The starting design is a 94-residue minibinder that lies against strands and loops of its target, a DUF1488 domain-containing protein from Hyphomicrobiales. Its second strand pairs with a target strand, the long loop that follows reaches across to a loop near the target's N-terminus, and two helices add side-chain contacts.

Target sequence: MSLSFPNRSRSYDASTNRIRFIGHDGMFEVPFLVDADVFPGASTEAAYLAAFDAGRDVIQRAAAKAYGYTRRRLYILTASDFR

Starting binder sequence: MSLRELIAAIRDLIDRLERDEISPDDAWIEASRLVRANARPVEVDEDGNASWVEGPGGGRVNAEPWDEEEYDYVKDFILALLREALAALEAEAQ

Co-folded model of the target and the binder:
Amino acid sequence: MSLSFPNRSRSYDASTNRIRFIGHDGMFEVPFLVDADVFPGASTEAAYLAAFDAGRDVIQRAAAKAYGYTRRRLYILTASDFR
Amino acid sequence: MSLRELIAAIRDLIDRLERDEISPDDAWIEASRLVRANARPVEVDEDGNASWVEGPGGGRVNAEPWDEEEYDYVKDFILALLREALAALEAEAQ
């Protein structure tokens, strides 16, 4: 099973300054976080979510790469995951 | 529930989803609940906590459901996931 993203929801968590989204390995739900500071031109929740939506393809590829590299209970994507 | 009863339930979910009688989110919630209720732990850490369980047919599902965030599932992807799960369950029944 490869990672897919049939759940299109995403949300901003102000307490951690991260965006939450979910991938799927078959029926297995894989939670992801992406640091909001990977979006250097954004500073509000709306701007972070807009940047997420605009970059969804790139973000999903980074998530799939992280998932394939190692097994974790939680994946946090940082700027280094996009270089 | 028996493997055949689970297969019938998943088929019914697929049929209802195809007819738009259930939302993709609700279909996912019900399907994952059915598989999880009939699953066994696969990876158990040293404290006895499982990160996922193995359902009949060998498919993984989370030991705990994802949190209360609103779901936004795409219908055609949920259908594909359910059909794949059904095929695995049907193979297990042979």

All structures and outcomes here are computed rather than measured, so real binding may differ. Each trial makes substitutions in the baseline, the best binder design so far, and is compared with it.

## Trial 1

Problem: Is the Val61Thr variant worth pursuing for binding?

Solution: No, it is predicted to bind worse. Val61, in the binder's second strand, rests against target Met27. Threonine is similar in size but brings a hydroxyl, which probably suits this greasy contact poorly.

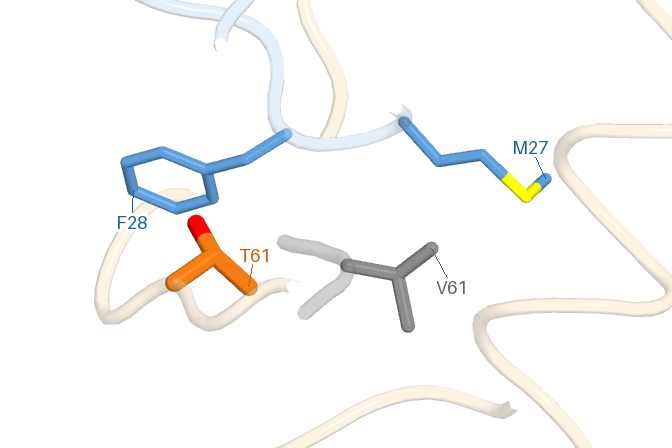
Val61Thr overlaid on the baseline pose, with the old side chain gray, the new one orange, and target Met27 and Phe28 blue. The close-ups each come from a single predicted structure, whose polar contacts are dashed; only those that persist from model to model count as bonds in the text.

## Trial 2

Problem: Is Asn62Tyr + Trp66Thr predicted to be the better binder here?

Solution: No, it is predicted to be far worse. In the baseline, strand residue Asn62 hydrogen-bonds to the backbone of target Glu29, while loop residue Trp66 covers target Ile22 and Pro31. Tyrosine may be too long for the first job and threonine too small for the second.

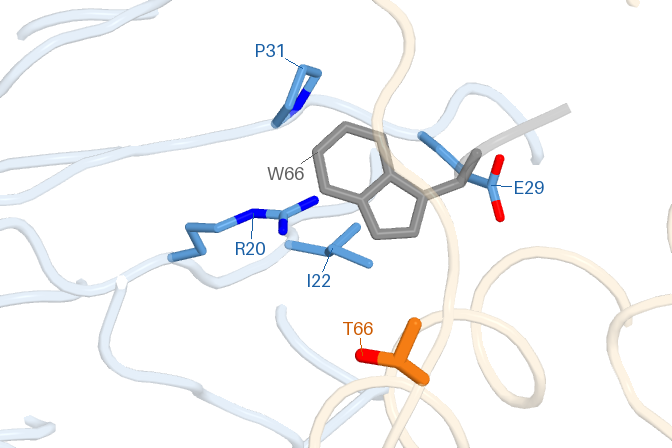
Trp66Thr overlaid on the baseline pose, near target Arg20, Ile22, Glu29 and Pro31.

## Trial 3

Problem: Good or bad for binding: Trp28Asn + Asn62Phe?

Solution: Bad, according to the prediction. Trp28, on the binder's second helix, lies against target His24, Met27 and Glu29 and hydrogen-bonds to the last. Asparagine offers much less surface, and phenylalanine at 62 has no side-chain hydrogen-bond donor. Either change could be responsible.

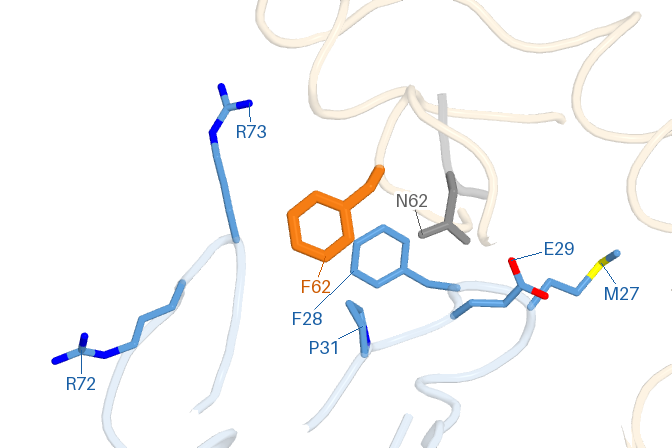
Asn62Phe overlaid on the baseline pose, near target Met27, Phe28, Glu29 and Pro31.

## Trial 4

Problem: Does Arg60Met + Asp72Gln reduce or increase binding?

Solution: It sharply reduces predicted binding. Binder Arg60 pairs its backbone with target Phe28 and forms a salt bridge to target Asp25, which neutral methionine cannot do. Binder Asp72 nestles against target Asn7, Arg8 and Ser9, where glutamine may disturb the fit between the loops.

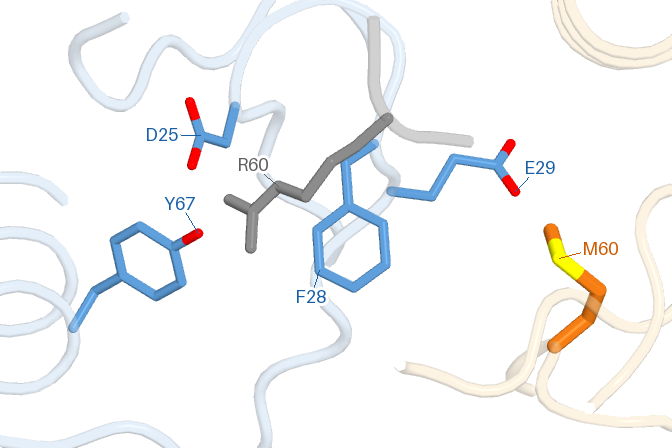
Arg60Met overlaid on the baseline pose, near target Asp25, Phe28, Glu29 and Tyr67.

## Trial 5

Problem: Is Trp28Tyr + Trp66Glu better, worse or the same as the baseline for binding?

Solution: Far worse, as modelled. Tyrosine keeps a ring at 28 but may not span target His24, Met27 and Glu29. Glutamate at 66 removes a broad nonpolar face from target Ile22 and Pro31 and could repel target Glu29.

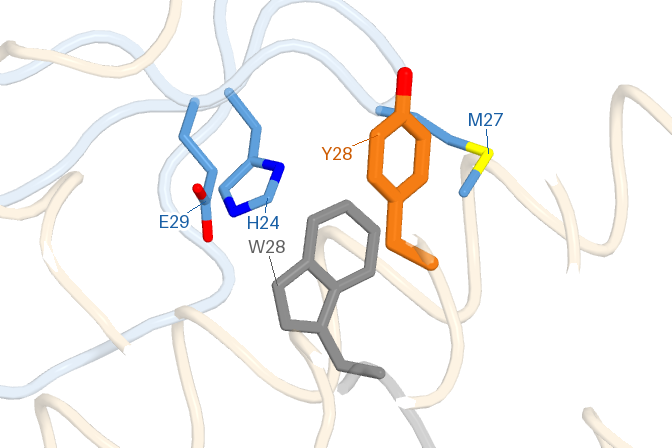
Trp28Tyr overlaid on the baseline pose, near target His24, Met27 and Glu29.

## Trial 6

Problem: If Val35Met + Asn62Tyr were built, would it beat the baseline at binding?

Solution: Probably not; it is expected to fall short. Val35, on the binder's second helix, touches target Met27. The longer methionine may crowd that contact, while tyrosine at 62 probably forfeits the hydrogen bond to the target backbone.

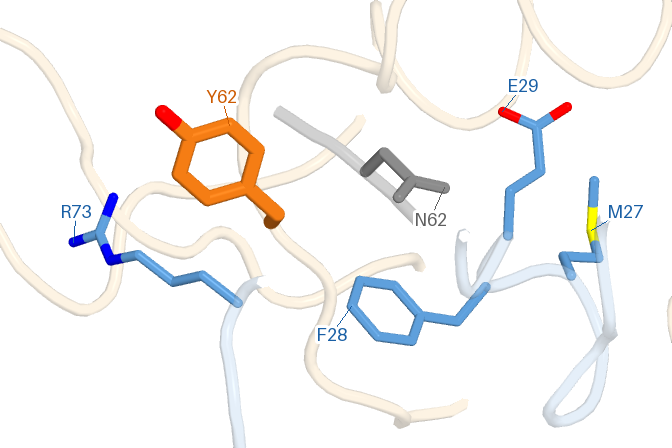
Asn62Tyr overlaid on the baseline pose, near target Met27, Phe28, Glu29 and Arg73.

## Trial 7

Problem: Is Asn62Arg + Asp72Thr worth pursuing for binding?

Solution: No, its predicted binding is much worse. Arginine puts a long, charged chain where a compact amide fits against target Phe28 and Glu29. Threonine removes a negative charge beside target Arg8, and its branching may reshape the binder loop.

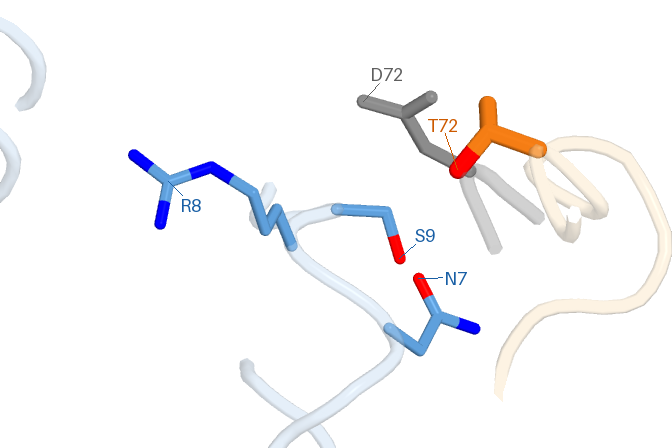
Asp72Thr with target Asn7, Arg8 and Ser9.

## Trial 8

Problem: Is Asn62Glu + Tyr73Arg predicted to be the better binder?

Solution: No, it is predicted to be far worse. Binder loop residue Tyr73 sits on target Pro6, Asn7 and His24 and hydrogen-bonds to the histidine, a fit that flexible arginine is unlikely to copy. Glutamate at 62 lacks the amide that donates to the backbone of target Glu29.

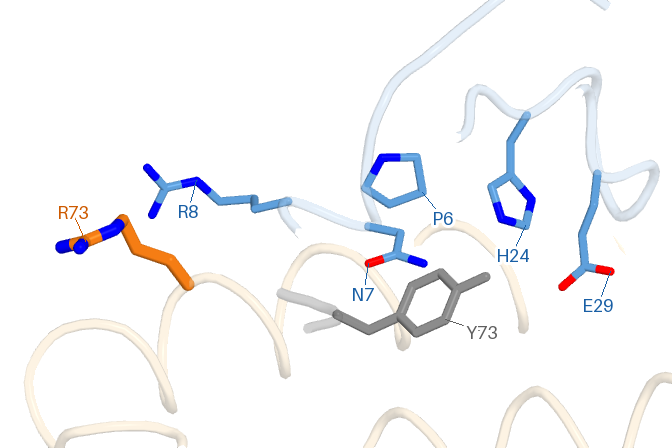
Tyr73Arg overlaid on the baseline pose, near target Pro6, Asn7 and His24.

## Trial 9

Problem: Good or bad for binding: Asp72Tyr?

Solution: Very bad, in the prediction. Binder Asp72 hydrogen-bonds to target Asn7 and Arg8 through its backbone, yet this single substitution shows that its side chain matters too. A small acid plausibly complements the arginine and lets the loops approach closely. The variant has no reliable placement on the target to confirm this.

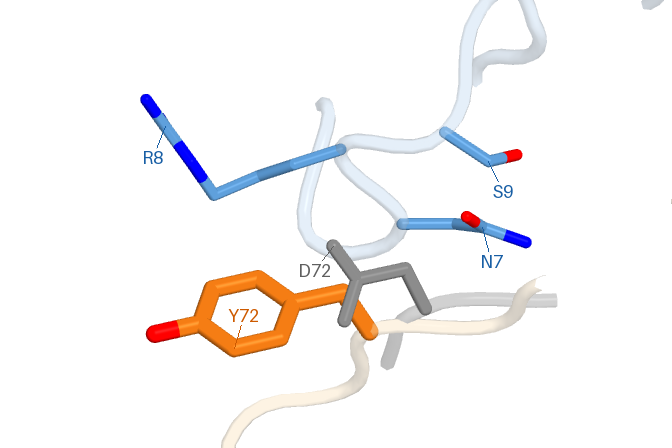
Asp72Tyr with target Asn7, Arg8 and Ser9.

## Trial 10

Problem: Does Trp66Asp reduce or increase binding?

Solution: It greatly reduces computed binding. Aspartate is probably too small and polar to cover target Ile22 and Pro31, and target Glu29 may repel it. Like the preceding variants, this one cannot be placed with confidence, so the reasoning rests on the contacts of the starting design, which remains the baseline.

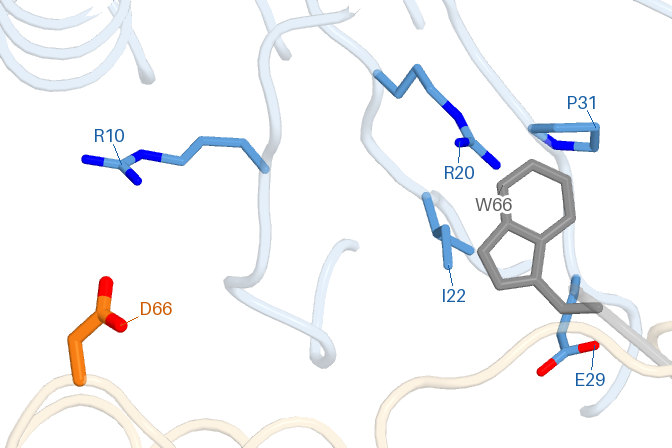
Trp66Asp overlaid on the baseline pose, near target Arg20, Ile22, Glu29 and Pro31.

## Trial 11

Problem: Is Gly59Leu better, worse or the same as the baseline for binding?

Solution: Far better, as predicted, and it becomes the baseline. Gly59, in the binder's second strand, has no consistent target contact, and leucine only grazes target Met27. Elsewhere, binder Trp66 trades contact with target Ile22 for Glu29, the backbone of binder Glu70 gains a hydrogen bond to target Asn7, and binder Glu69 comes near the like-charged target Glu29.

These changes hardly explain so large a gain. Replacing flexible glycine may steady the strand that pairs with the target.

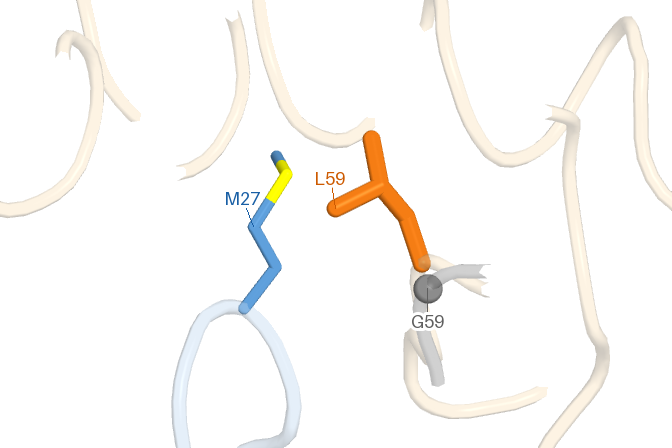
Gly59Leu with target Met27.

## Trial 12

Problem: If Arg60Phe were built, would it beat the baseline at binding?

Solution: Probably not; it is predicted to fall short. Phenylalanine preserves the backbone hydrogen bond with target Phe28 but loses the packing against it and the salt bridge to target Asp25. Binder Trp66 regains target Ile22, apparently without making up the difference.

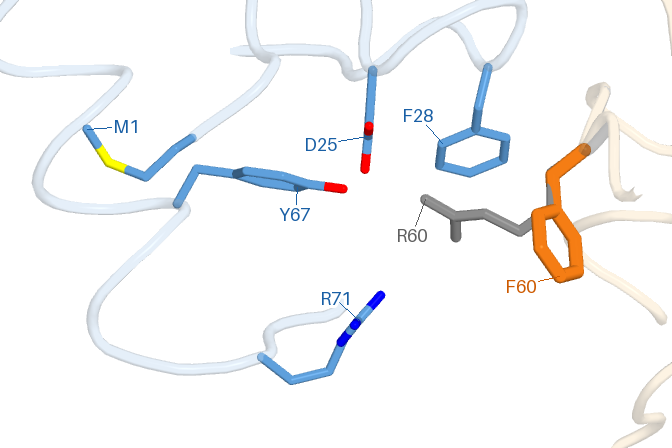
Arg60Phe with target Asp25, Phe28, Tyr67 and Arg71.

## Trial 13

Problem: Is Asn62Asp + Leu81Tyr worth pursuing for binding?

Solution: No, it is expected to bind far worse. Aspartate keeps asparagine's shape but swaps a hydrogen-bond donor for a negative charge beside target Glu29. Leu81, on the binder's third helix, meets target His24 and Gly26, where tyrosine adds bulk. No dependable pose emerges, and the two effects cannot be separated.

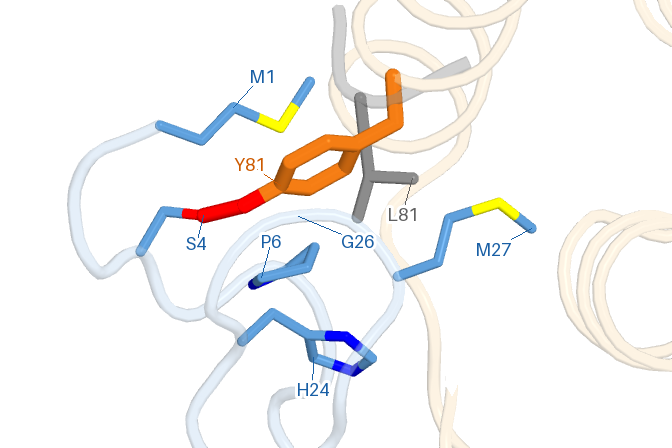
Leu81Tyr with target Ser4, Pro6, His24 and Gly26.

## Trial 14

Problem: Is Trp52Ala + Ile78Val predicted to be the better binder here?

Solution: Yes, it is predicted to be better, and both substitutions carry forward. Alanine at 52, in the binder's first strand, still contacts target Phe28. Valine at 78, in the third helix, brushes target Pro6 just as isoleucine does.

Binder Trp66 adds contacts with target Arg20 and Ile22, binder Leu81 reaches target Pro6, and binder Glu69 is no longer close to target Glu29. Less bulk may let the surfaces settle together, though neither substitution can be credited alone.

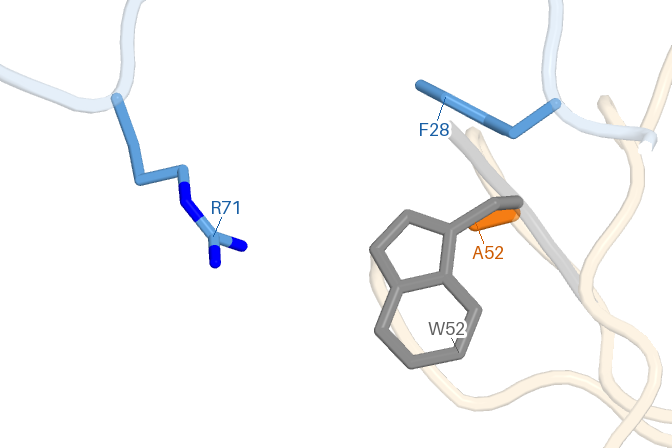
Trp52Ala with target Phe28 and Arg71.

## Trial 15

Problem: Good or bad for binding: Asp72His + Tyr73Thr?

Solution: Very bad, as modelled. Histidine at 72 loses the backbone bonds to target Asn7 and Arg8 and only skims Asn7. Threonine at 73 keeps none of tyrosine's hold on target Pro6, Asn7 and His24. Neighbouring binder Val74 also loses its backbone bond to target Pro6, suggesting that this stretch peels away. New contacts elsewhere, including a hydrogen bond from binder Tyr71 to target Glu29, do not compensate.

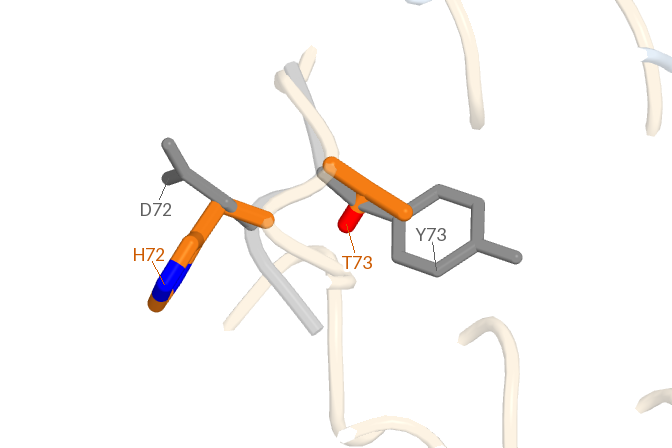
Asp72His + Tyr73Thr, with the baseline binder overlaid on the new pose and no target residue near enough to draw.

## Trial 16

Problem: Does Trp66Asn + Leu81Tyr reduce or increase binding?

Solution: It strongly reduces predicted binding. Asparagine at 66 hydrogen-bonds to target Glu29 but gives up packing across target Arg20, Ile22, Glu29 and Pro31. Tyrosine at 81 bonds to target Ser4 and the His24 backbone while losing Pro6, and binder Trp28 stops packing against target Glu29. The new hydrogen bonds seem a poor exchange for the lost packing.

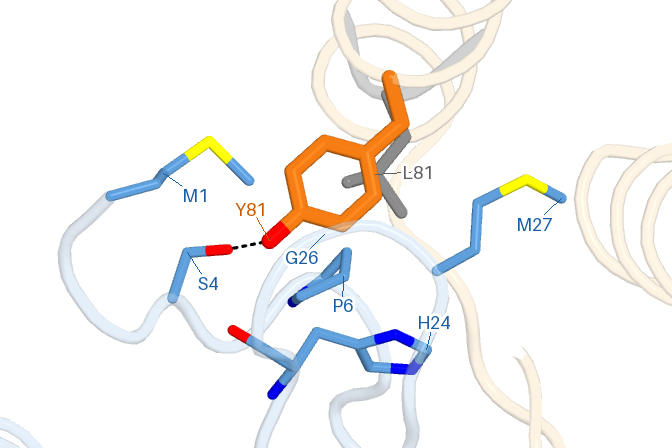
Leu81Tyr with target Ser4, Pro6, His24 and Gly26.

## Trial 17

Problem: Is Tyr71Arg + Phe77Gly better, worse or the same as the baseline for binding?

Solution: Better, by prediction, and both substitutions are kept. Binder loop position 71 has only glancing contact with target Asn7 and Ser9, before and after. On the third helix, Phe77 leans on target Pro6, which glycine scarcely reaches. The contacts do not explain the gain, and neither substitution is tested alone.

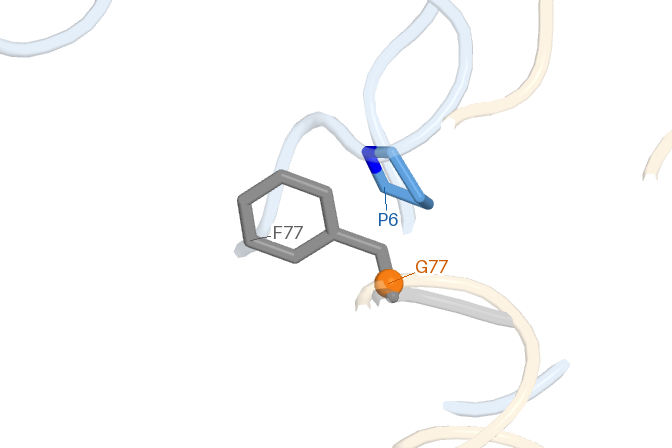
Phe77Gly with target Pro6.

## The resulting design

The best design overall comes from trial 17 and carries Trp52Ala + Gly59Leu + Tyr71Arg + Phe77Gly + Ile78Val. It is predicted to bind far better than the start, with a confidently modelled interface.

Final binder sequence: MSLRELIAAIRDLIDRLERDEISPDDAWIEASRLVRANARPVEVDEDGNASAVEGPGGLRVNAEPWDEEERDYVKDGVLALLREALAALEAEAQ

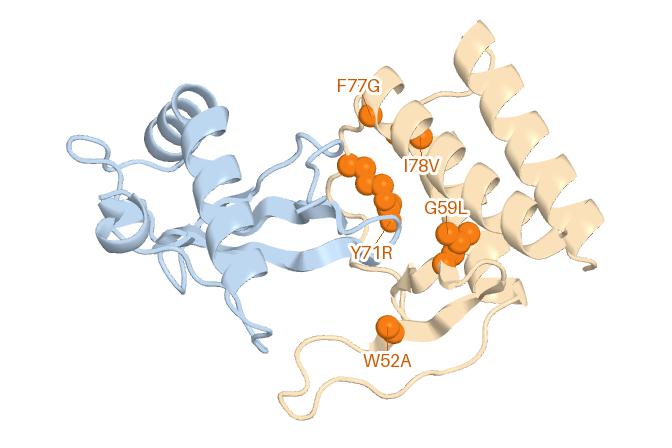
The final complex, with the target pale blue, the binder pale orange and side chains that differ from the start as orange spheres.

## What this target wants

Along target Met27 to Glu29, the predictions favor a paired binder strand with leucine rather than glycine at 59, arginine at 60, nonpolar valine at 61 and asparagine's small amide at 62. Every variant replacing Asn62 fares worse, although each includes a second substitution.

In the binder loop, they favor tryptophan at 66 over the patch around target Pro31, and aspartate at 72 beside target Arg8, with the backbones of binder Asp72 and Val74 bonded to the target loop. Paired trials also support keeping binder Trp28, Tyr73 and Leu81 packed around target His24.

Small residues are accommodated at binder positions 52, 77 and 78, in the combinations tried. The changes to avoid are added polarity at 61, a smaller polar or acidic residue at 66, loss of the small acid at 72, and exchanging broad packing for isolated hydrogen bonds.